Minibinder design against SsuB

The target was SsuB, the ATP-binding protein of a bacterial importer of aliphatic sulfonates.

Target sequence: MSGARVRLEAVSIDLGGHTVLTDVSLDIPAGSFVAVVGPSGVGKTTLLRVLAGTVAALAGRIRIERPGDGSTPQIAFVFQEPRLLPWLRTWENVALDAPGASAAERRQRAEAALAAVHLPERVFTAWPRQLSGGMAQRVALARALVTEPDLLLLDEPFSAVDALTRLRLQDYLLELWERFGFTAMLVTHDVEEAVYLADRVVLLGGKPATVREQFAIELPRPRDRGDARLAALRARILAALDAQLTDQTALTHA

Starting design, a minibinder with three helices: DLEEFFEKKREKQYFNNLKELGSKEAALEDIVEKYEEADESDALTEEDKKMFFRILKRLKEKVER

Predicted complex (target, then binder):
């Protein structure tokens, strides 16, 4: 197990003079896959920002720890948009982030990462504009993977691609997670995606937001998207989301 | 900001990887050659070109120091 353990202890976060997250506590075991769901604008991306270190917590403590020697964990981020440099070829985009003492080593690592996301060799020399959205997102996954992360943070990574491509990218992500053992945190509005991918689904809610509920997804992998047990879990989580929206609407009309 | 953090990290990595070319001037020449090849292949939008020249300007400033 090479993933980082992530602990948030009573974390509060302000943005622009407003508290966005309050009293957030989570303990994410090393190597686990956690999905975060909640209403649009509730603070899901803000949670990722604080873990990435680009936003400071107002209060509380955040610990991201590799097992063993206490060295600084490697954290990678996958955005909704692939964010490839347009003038660099596919392999060059990945190699830019690759470890290695020489250009040849970095290229070898980049090409191995591209192969791991099942891109054919003819695509390695293509420029980003020549890629489909699904291919471009696989390049972004390879770029994250090439850094050998302990923690992978994903912000709605598949929302901009068509439905069939989204399902394939989900399966590639699980394959990578199982093979490389990193800890994953995925932010998504898609509850079906969350239940399909994760060991645990965390529901954020409220203004300011906090952890409202956590759902253990105790189904063995590989999972079948047609499994009635997934549908039941999806329905439970959607009901919890709806209850939050109903409570919120009632307060505003009172 | 995540975008600004990511862009600065990529610029730093550009510089570090290009040290192997033996000079900062060779590094700038390499980046321009890649841009020109992509442009000749019609692989760049107008927004891509604006992004390239913004990044190139920042890299040139580092070379001149």
């Amino acid at each position: 197990m090479s993933g980082a353990r992530v602990r948030l202890e009573a974390v509060s976060i302000d943005l622009g003079g407003h508290t966005v997250l309050t009293d957030v506590s989570l303990d994410i075991p090393a190597g686990s896959f956690v999905a975060v769901v909640g209403p649009s604008g509730v603070g899901k991306t803000t949670l990722l920002r604080v873990l990435a270190g680009t936003v400071a917590a107002l209060a509380g403590r955040i610990r991201i720890e590799r097992p063993g020697d206490g060295s600084t964990p490697q954290i990678a981020f996958v955005f909704q948009e692939p964010r490839l440099l347009p003038w660099l070829r596919t392999w060059e985009n990945v190699a830019l982030d690759a470890p290695g003492a020489s250009a040849a080593e970095r290229r070898q690592r980049a090409e191995a990462a591209l192969a791991a996301v099942h891109l054919p060799e003819r695509v390695f020399t293509a420029w980003p504009r020549q890629l489909s959205g699904g291919m471009a997102q696989r390049v972004a996954l390879a770029r994250a993977l090439v850094t050998e992360p302990d923690l992978l943070l994903l912000d709605e990574p598949f929302s901009a691609v068509d439905a069939l491509t989204r399902l394939r990218l989900q399966d590639y992500l699980l394959e990578l997670w199982e093979r490389f053992g990193f800890t994953a945190m995925l932010v998504t509005h898609d509850v079906e995606e969350a239940v399909y991918l994760a060991d645990r689904v965390v529901l954020l809610g409220g203004k300011p937001a906090t952890v409202r509920e956590q759902f253990a997804i105790e189904l063995p992998r590989p999972r079948d998207r047609g499994d009635a047990r997934l549908a039941a879990l999806r329905a439970r989580i959607l009901a919890a989301l709806d209850a939050q929206l109903t409570d919120q609407t009632a307060l505003t009309h009172a | 900001d995540l975008e600004e953090f990511f862009e600065k990290k990529r610029e730093k990595q550009y510089f570090n990887n290009l040290k192997e070319l033996g000079s900062k001037e060779a590094a700038l020449e390499d980046i321009v050659e890649k841009y020109e090849e992509a442009d000749e292949s019609d692989a760049l939008t107008e927004e891509d070109k604006k992004m390239f020249f913004r990044i190139l300007k920042r890299l040139k400033e580092k070379v001149e120091r």

The site on the target comprised loop residues between F79 and R89, a second loop carrying W127 and R129, and neighbouring helices bearing R49, E92, L96, D97, R106 and R143. All structures and binding outcomes here were predicted, and none was measured in an assay. Each trial edited the best binder so far, called the reference, and was compared with it.

Trial 1. The L44->S edit seemed to hurt predicted binding badly. In the loop between binder helices 2 and 3, L44 had rested against target P86 and W87, with a backbone hydrogen bond to target R129. The serine variant could not be placed reliably, so its contacts were uncertain. A small polar side chain probably covered the two rings poorly.

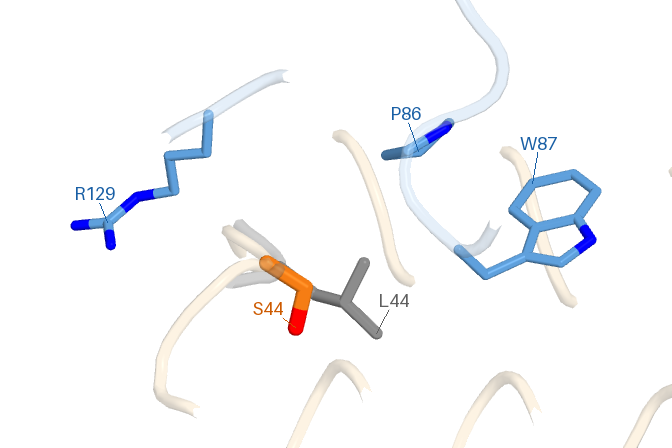
L44->S near target P86, W87 and R129, with the old side chain gray, the new one orange and target residues blue. Throughout, dashed lines are the polar contacts of just the one model drawn; the text counts only contacts that most of the models share.

Trial 2. Following L44->W, the modelled complex showed severely impaired binding. Tryptophan still met target W87, but the contact with P86 and the hydrogen bond to R129 were gone. Binder L2 and Y14 also lost some packing. The indole may have been too bulky for this spot.

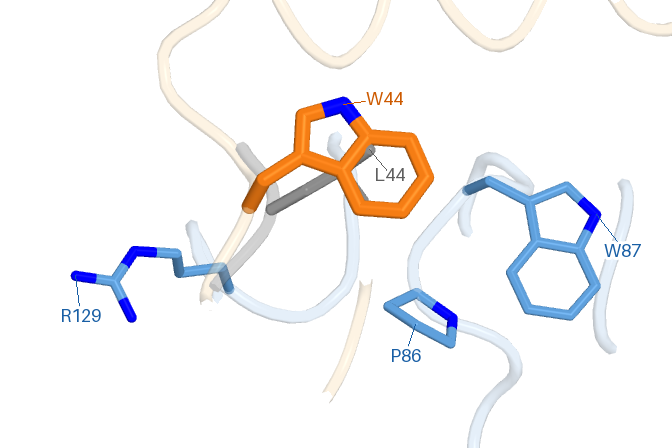
L44->W with target P86, W87 and R129.

Trial 3. The binder with A43->M was a predicted hit comparable to the reference. Methionine kept this loop position's contact with target W127 and extended to Q130, while binder L44 and T45 lost their hold on target R129. The gain and losses may have cancelled, and alanine was retained.

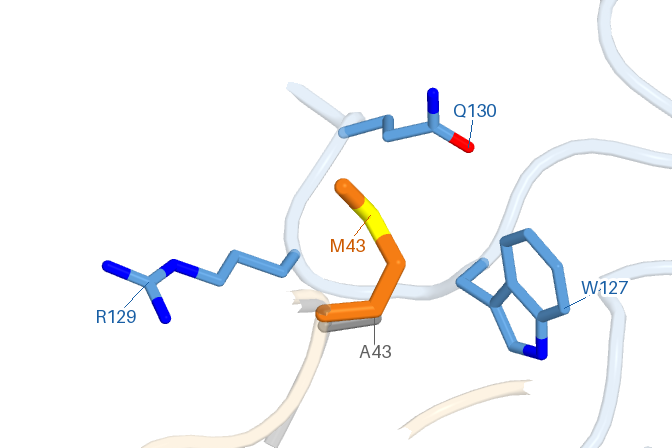
A43->M with target W127, R129 and Q130.

Trial 4. If L2->A were made, predicted binding would probably be about the same. At the start of binder helix 1, leucine had touched target R49, T54, F77 and F79, whereas alanine reached only R49. That packing apparently contributed little, and the reference did not change.

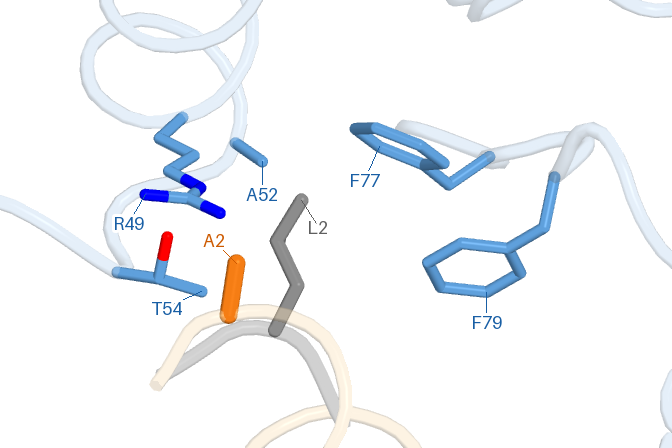
L2->A with target R49, T54, F77 and F79.

Trial 5. The F52->L edit seemed to do great harm to computed binding. Both side chains, on binder helix 3, lay against target W87, but with leucine present, binder A38 lost its own contact with that tryptophan. The broad phenyl ring may have shaped the pocket around W87 in a way leucine could not.

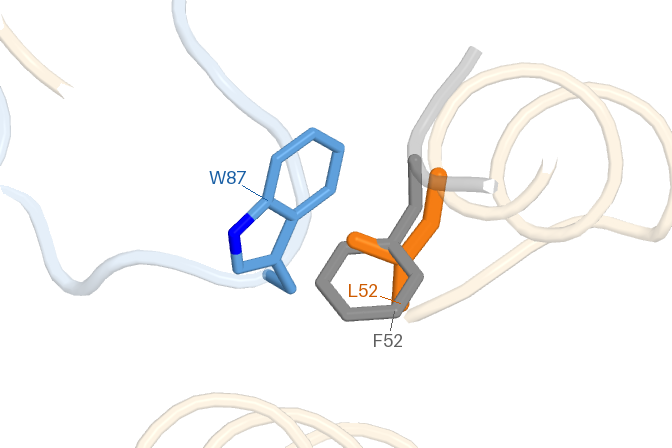
F52->L with target W87.

Trial 6. Following A38->V, predicted binding fell sharply. On binder helix 2, alanine had sat against both target W87 and W127. No trustworthy pose emerged for the valine variant. Its branched side chain probably needed more room than the two indoles allowed.

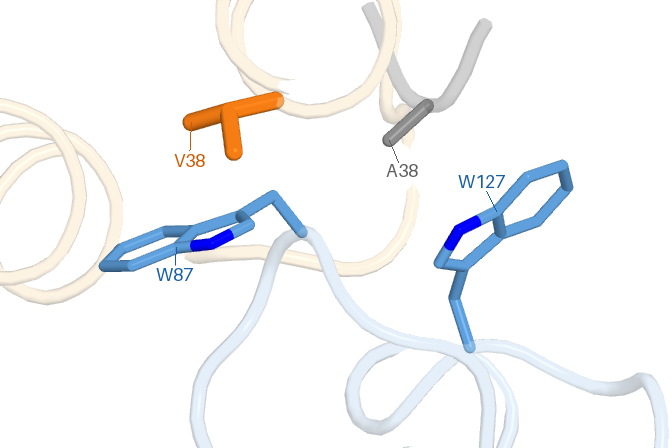
A38->V laid onto the earlier design's pose, with target W87 and W127.

Trial 7. The binder with Y35->F was predicted to be on a par with the reference. Tyrosine on helix 2 had leaned on target W87, which phenylalanine only grazed. The hydroxyl appeared dispensable, but removing it offered no advantage, so Y35 stayed.

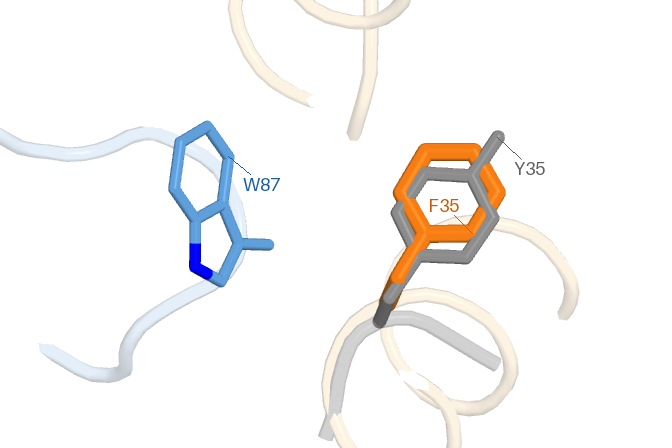
Y35->F with target W87.

Trial 8. If F6->S were made, binding would be expected to weaken. This helix 1 position exchanged aromatic packing against target F79 for a hydrogen bond to target R83. An exposed hydrogen bond competes with water, and this one probably did not repay the lost nonpolar contact.

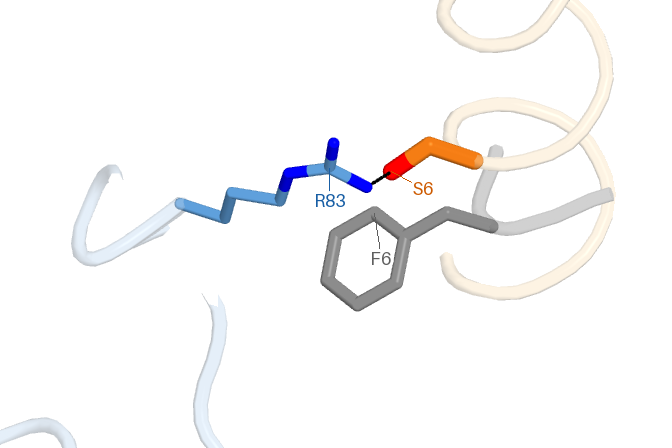
F6->S with target R83, the old binder laid onto the new pose.

Trial 9. The L44->H edit seemed to do little to predicted binding and was not kept. Like tryptophan, histidine touched target W87 but lost P86 and the backbone bond to R129, so those losses alone could not explain trial 2. Here binder D42 formed a salt bridge with target R129, and binder S41 a hydrogen bond with target Q130. The smaller ring may have fitted better and allowed these compensating contacts.

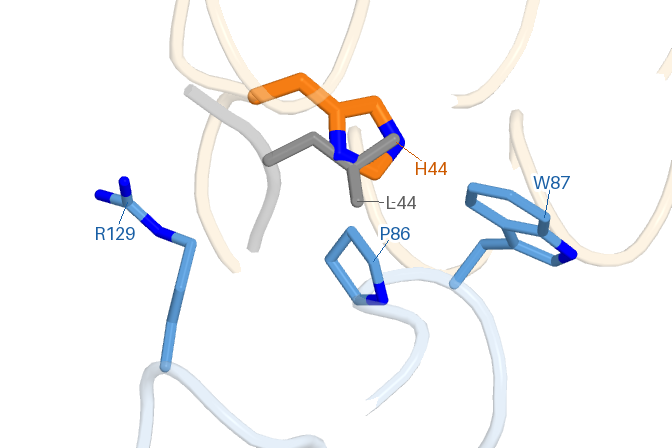
L44->H with target P86, W87 and R129.

Trial 10. Following E37->H, the complex showed impaired binding in the prediction. Histidine preserved this helix 2 position's packing on target W127, but the salt bridge to target R89 disappeared. A mostly neutral imidazole was presumably a poorer partner for arginine than a carboxylate.

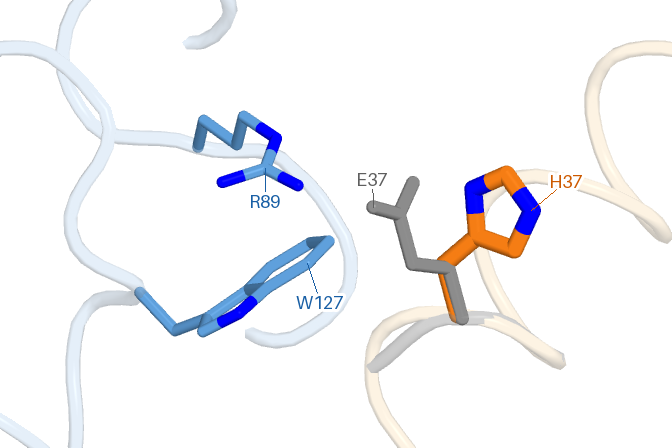
E37->H with target R89 and W127.

Trial 11. The binder with L44->N was a far weaker predicted hit than the reference. Its pose was too uncertain to show what replaced leucine's contacts with target P86, W87 and R129. Taken together, the variants suggested that position 44 needed a medium-sized side chain able to cover W87. Leucine and histidine qualified, while serine and asparagine were perhaps too small and polar, and tryptophan too large.

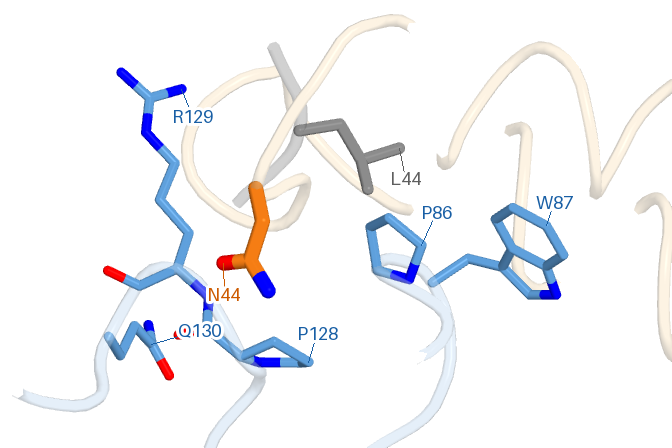
L44->N laid onto the earlier design's pose, with target P86, W87 and R129.

Trial 12. If S41->A were made, computed binding would probably be largely untouched. Both residues met target W127 from binder helix 2, suggesting that the contact did not need the hydroxyl. Serine remained in the reference.

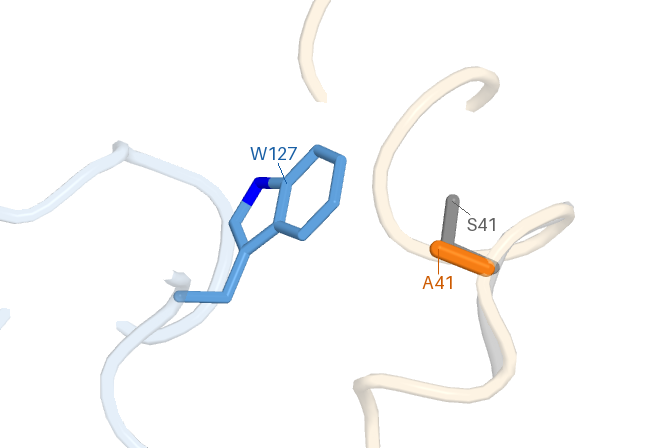
S41->A with target W127.

Trial 13. The D48->E edit seemed to hurt predicted binding. The longer acid on helix 3 still touched target P86, but the backbone hydrogen bond to target R129 passed from binder L44 to D42, and binder Y14 left target L85. The extra methylene may have nudged the adjacent binder loop out of position.

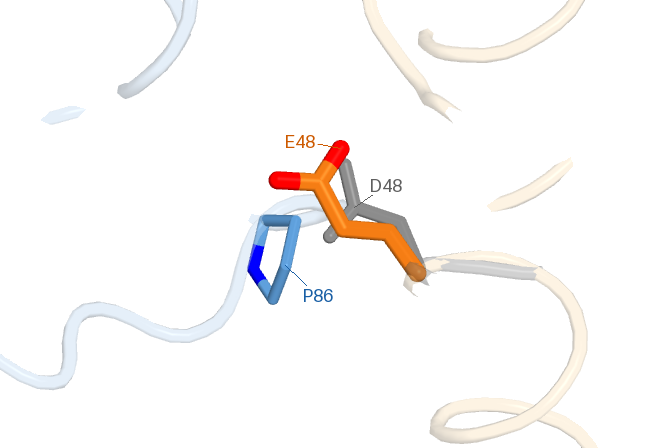
D48->E with target P86.

Trial 14. Following E20->K, the complex showed improved predicted binding, and this design became the reference. Glutamate on helix 1 had touched target S102, hydrogen-bonded to the backbone of A103 and formed a salt bridge with R106. Lysine gave up all of this and put a positive charge near R106. Binder R10 gained contact with target L96, but it had also done so in trials 2 and 9 without a net benefit. The contacts did not explain the improvement.

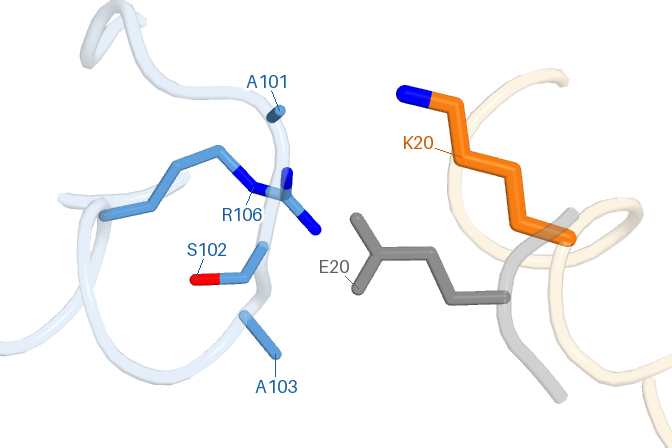
E20->K with target S102, A103 and R106.

Trial 15. The binder with F5->Y was a predicted hit much like the new reference. Either ring on helix 1 rested against target T54, and the added hydroxyl found no partner on the target. The edit was not carried forward.

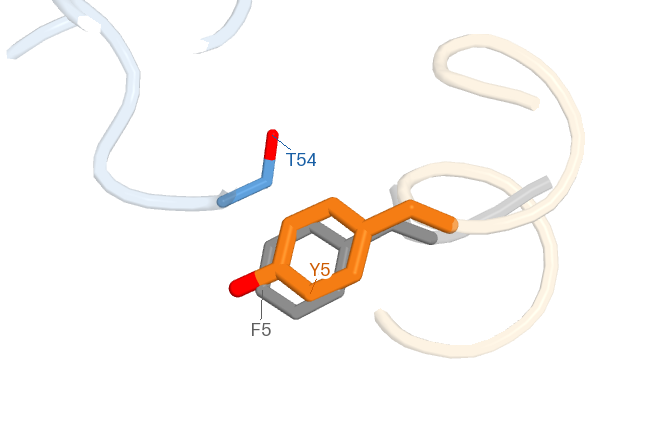
F5->Y with target T54.

Trial 16. If R10->M were made, predicted binding would probably be greatly improved, and the edit joined E20->K in the reference. Arginine on helix 1 had contacted target L96 and paired with D97, but it also lay against the like-charged R143. Methionine instead settled onto target W87, and the pose shifted. Binder L2 moved from target R49, F77 and F79 to R83, binder F5 reached target F79, and binder D1 formed a salt bridge with target R83. Relief of charge repulsion and extra nonpolar cover for W87 were both plausible causes, and this trial could not separate them.

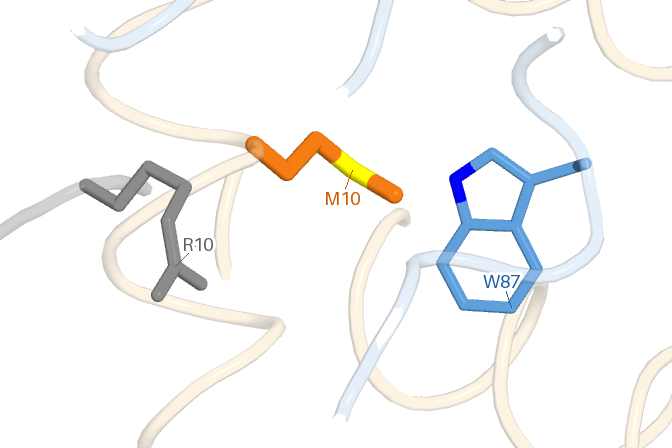
R10->M with target W87, the old binder laid onto the new pose.

Trial 17. The Y35->F edit, made on this reference, seemed to leave predicted binding about level. Phenylalanine lay against target W87 as tyrosine had, though binder D1 lost its salt bridge to target R83. Either aromatic ring appeared adequate, and tyrosine was kept.

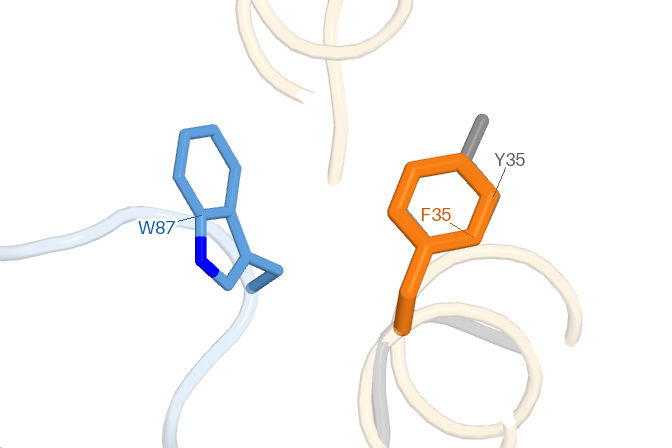
Y35->F with target W87.

Trial 18. Following F5->Y in the shifted pose, modelled binding was essentially unchanged. Phenylalanine had contacted target F79, R83 and R143. Tyrosine kept the first two and hydrogen-bonded to R143, while binder Q13 reached target L88 and binder D1 lost its bridge to target R83. The new hydrogen bond brought no net gain, and F5 stayed.

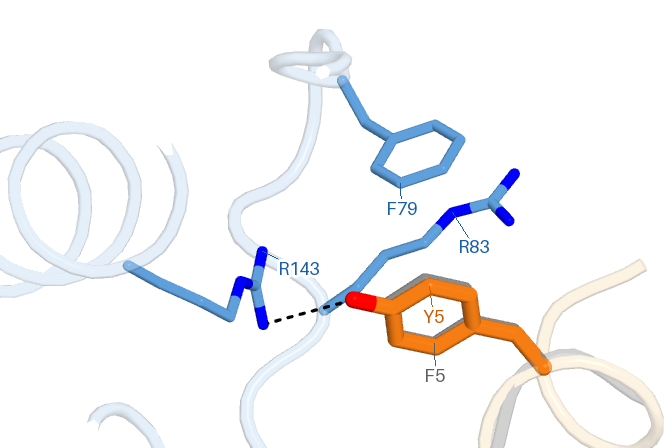
F5->Y with target F79, R83 and R143.

The best design overall came from trial 16 and carried E20->K + R10->M. It was predicted to bind far better than the starting design, with a confidently modelled interface.

Final design: DLEEFFEKKMEKQYFNNLKKLGSKEAALEDIVEKYEEADESDALTEEDKKMFFRILKRLKEKVER

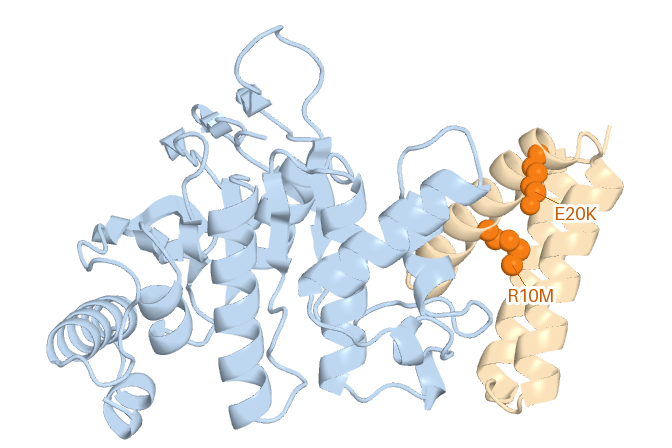
The final complex, with the target pale blue, the binder pale orange and side chains that differ from the start shown as orange spheres.

Overall, the predictions favored a close-fitting, largely nonpolar pocket around target W87, built from binder F6, M10, Y35, A38, L44, F52 and I55. They preferred methionine to arginine at binder position 10, alanine to valine at 38, and phenylalanine to leucine at 52. Position 44 suited leucine or histidine, and 35 took either tyrosine or phenylalanine. Phenylalanine also outperformed serine at 6, although that was tested only before the pose shifted.

Around this pocket, the predictions favored glutamate at binder position 37 to pair with target R89, and the shorter acid at 48 beside target P86. Lysine was preferred at 20 for unclear reasons, and it made no target contact in the final model. Binder positions 2, 5, 41 and 43 tolerated the substitutions tried. The changes to avoid were crowding target W87 and W127, shrinking the side chains that covered W87, and trading aromatic packing for a lone hydrogen bond.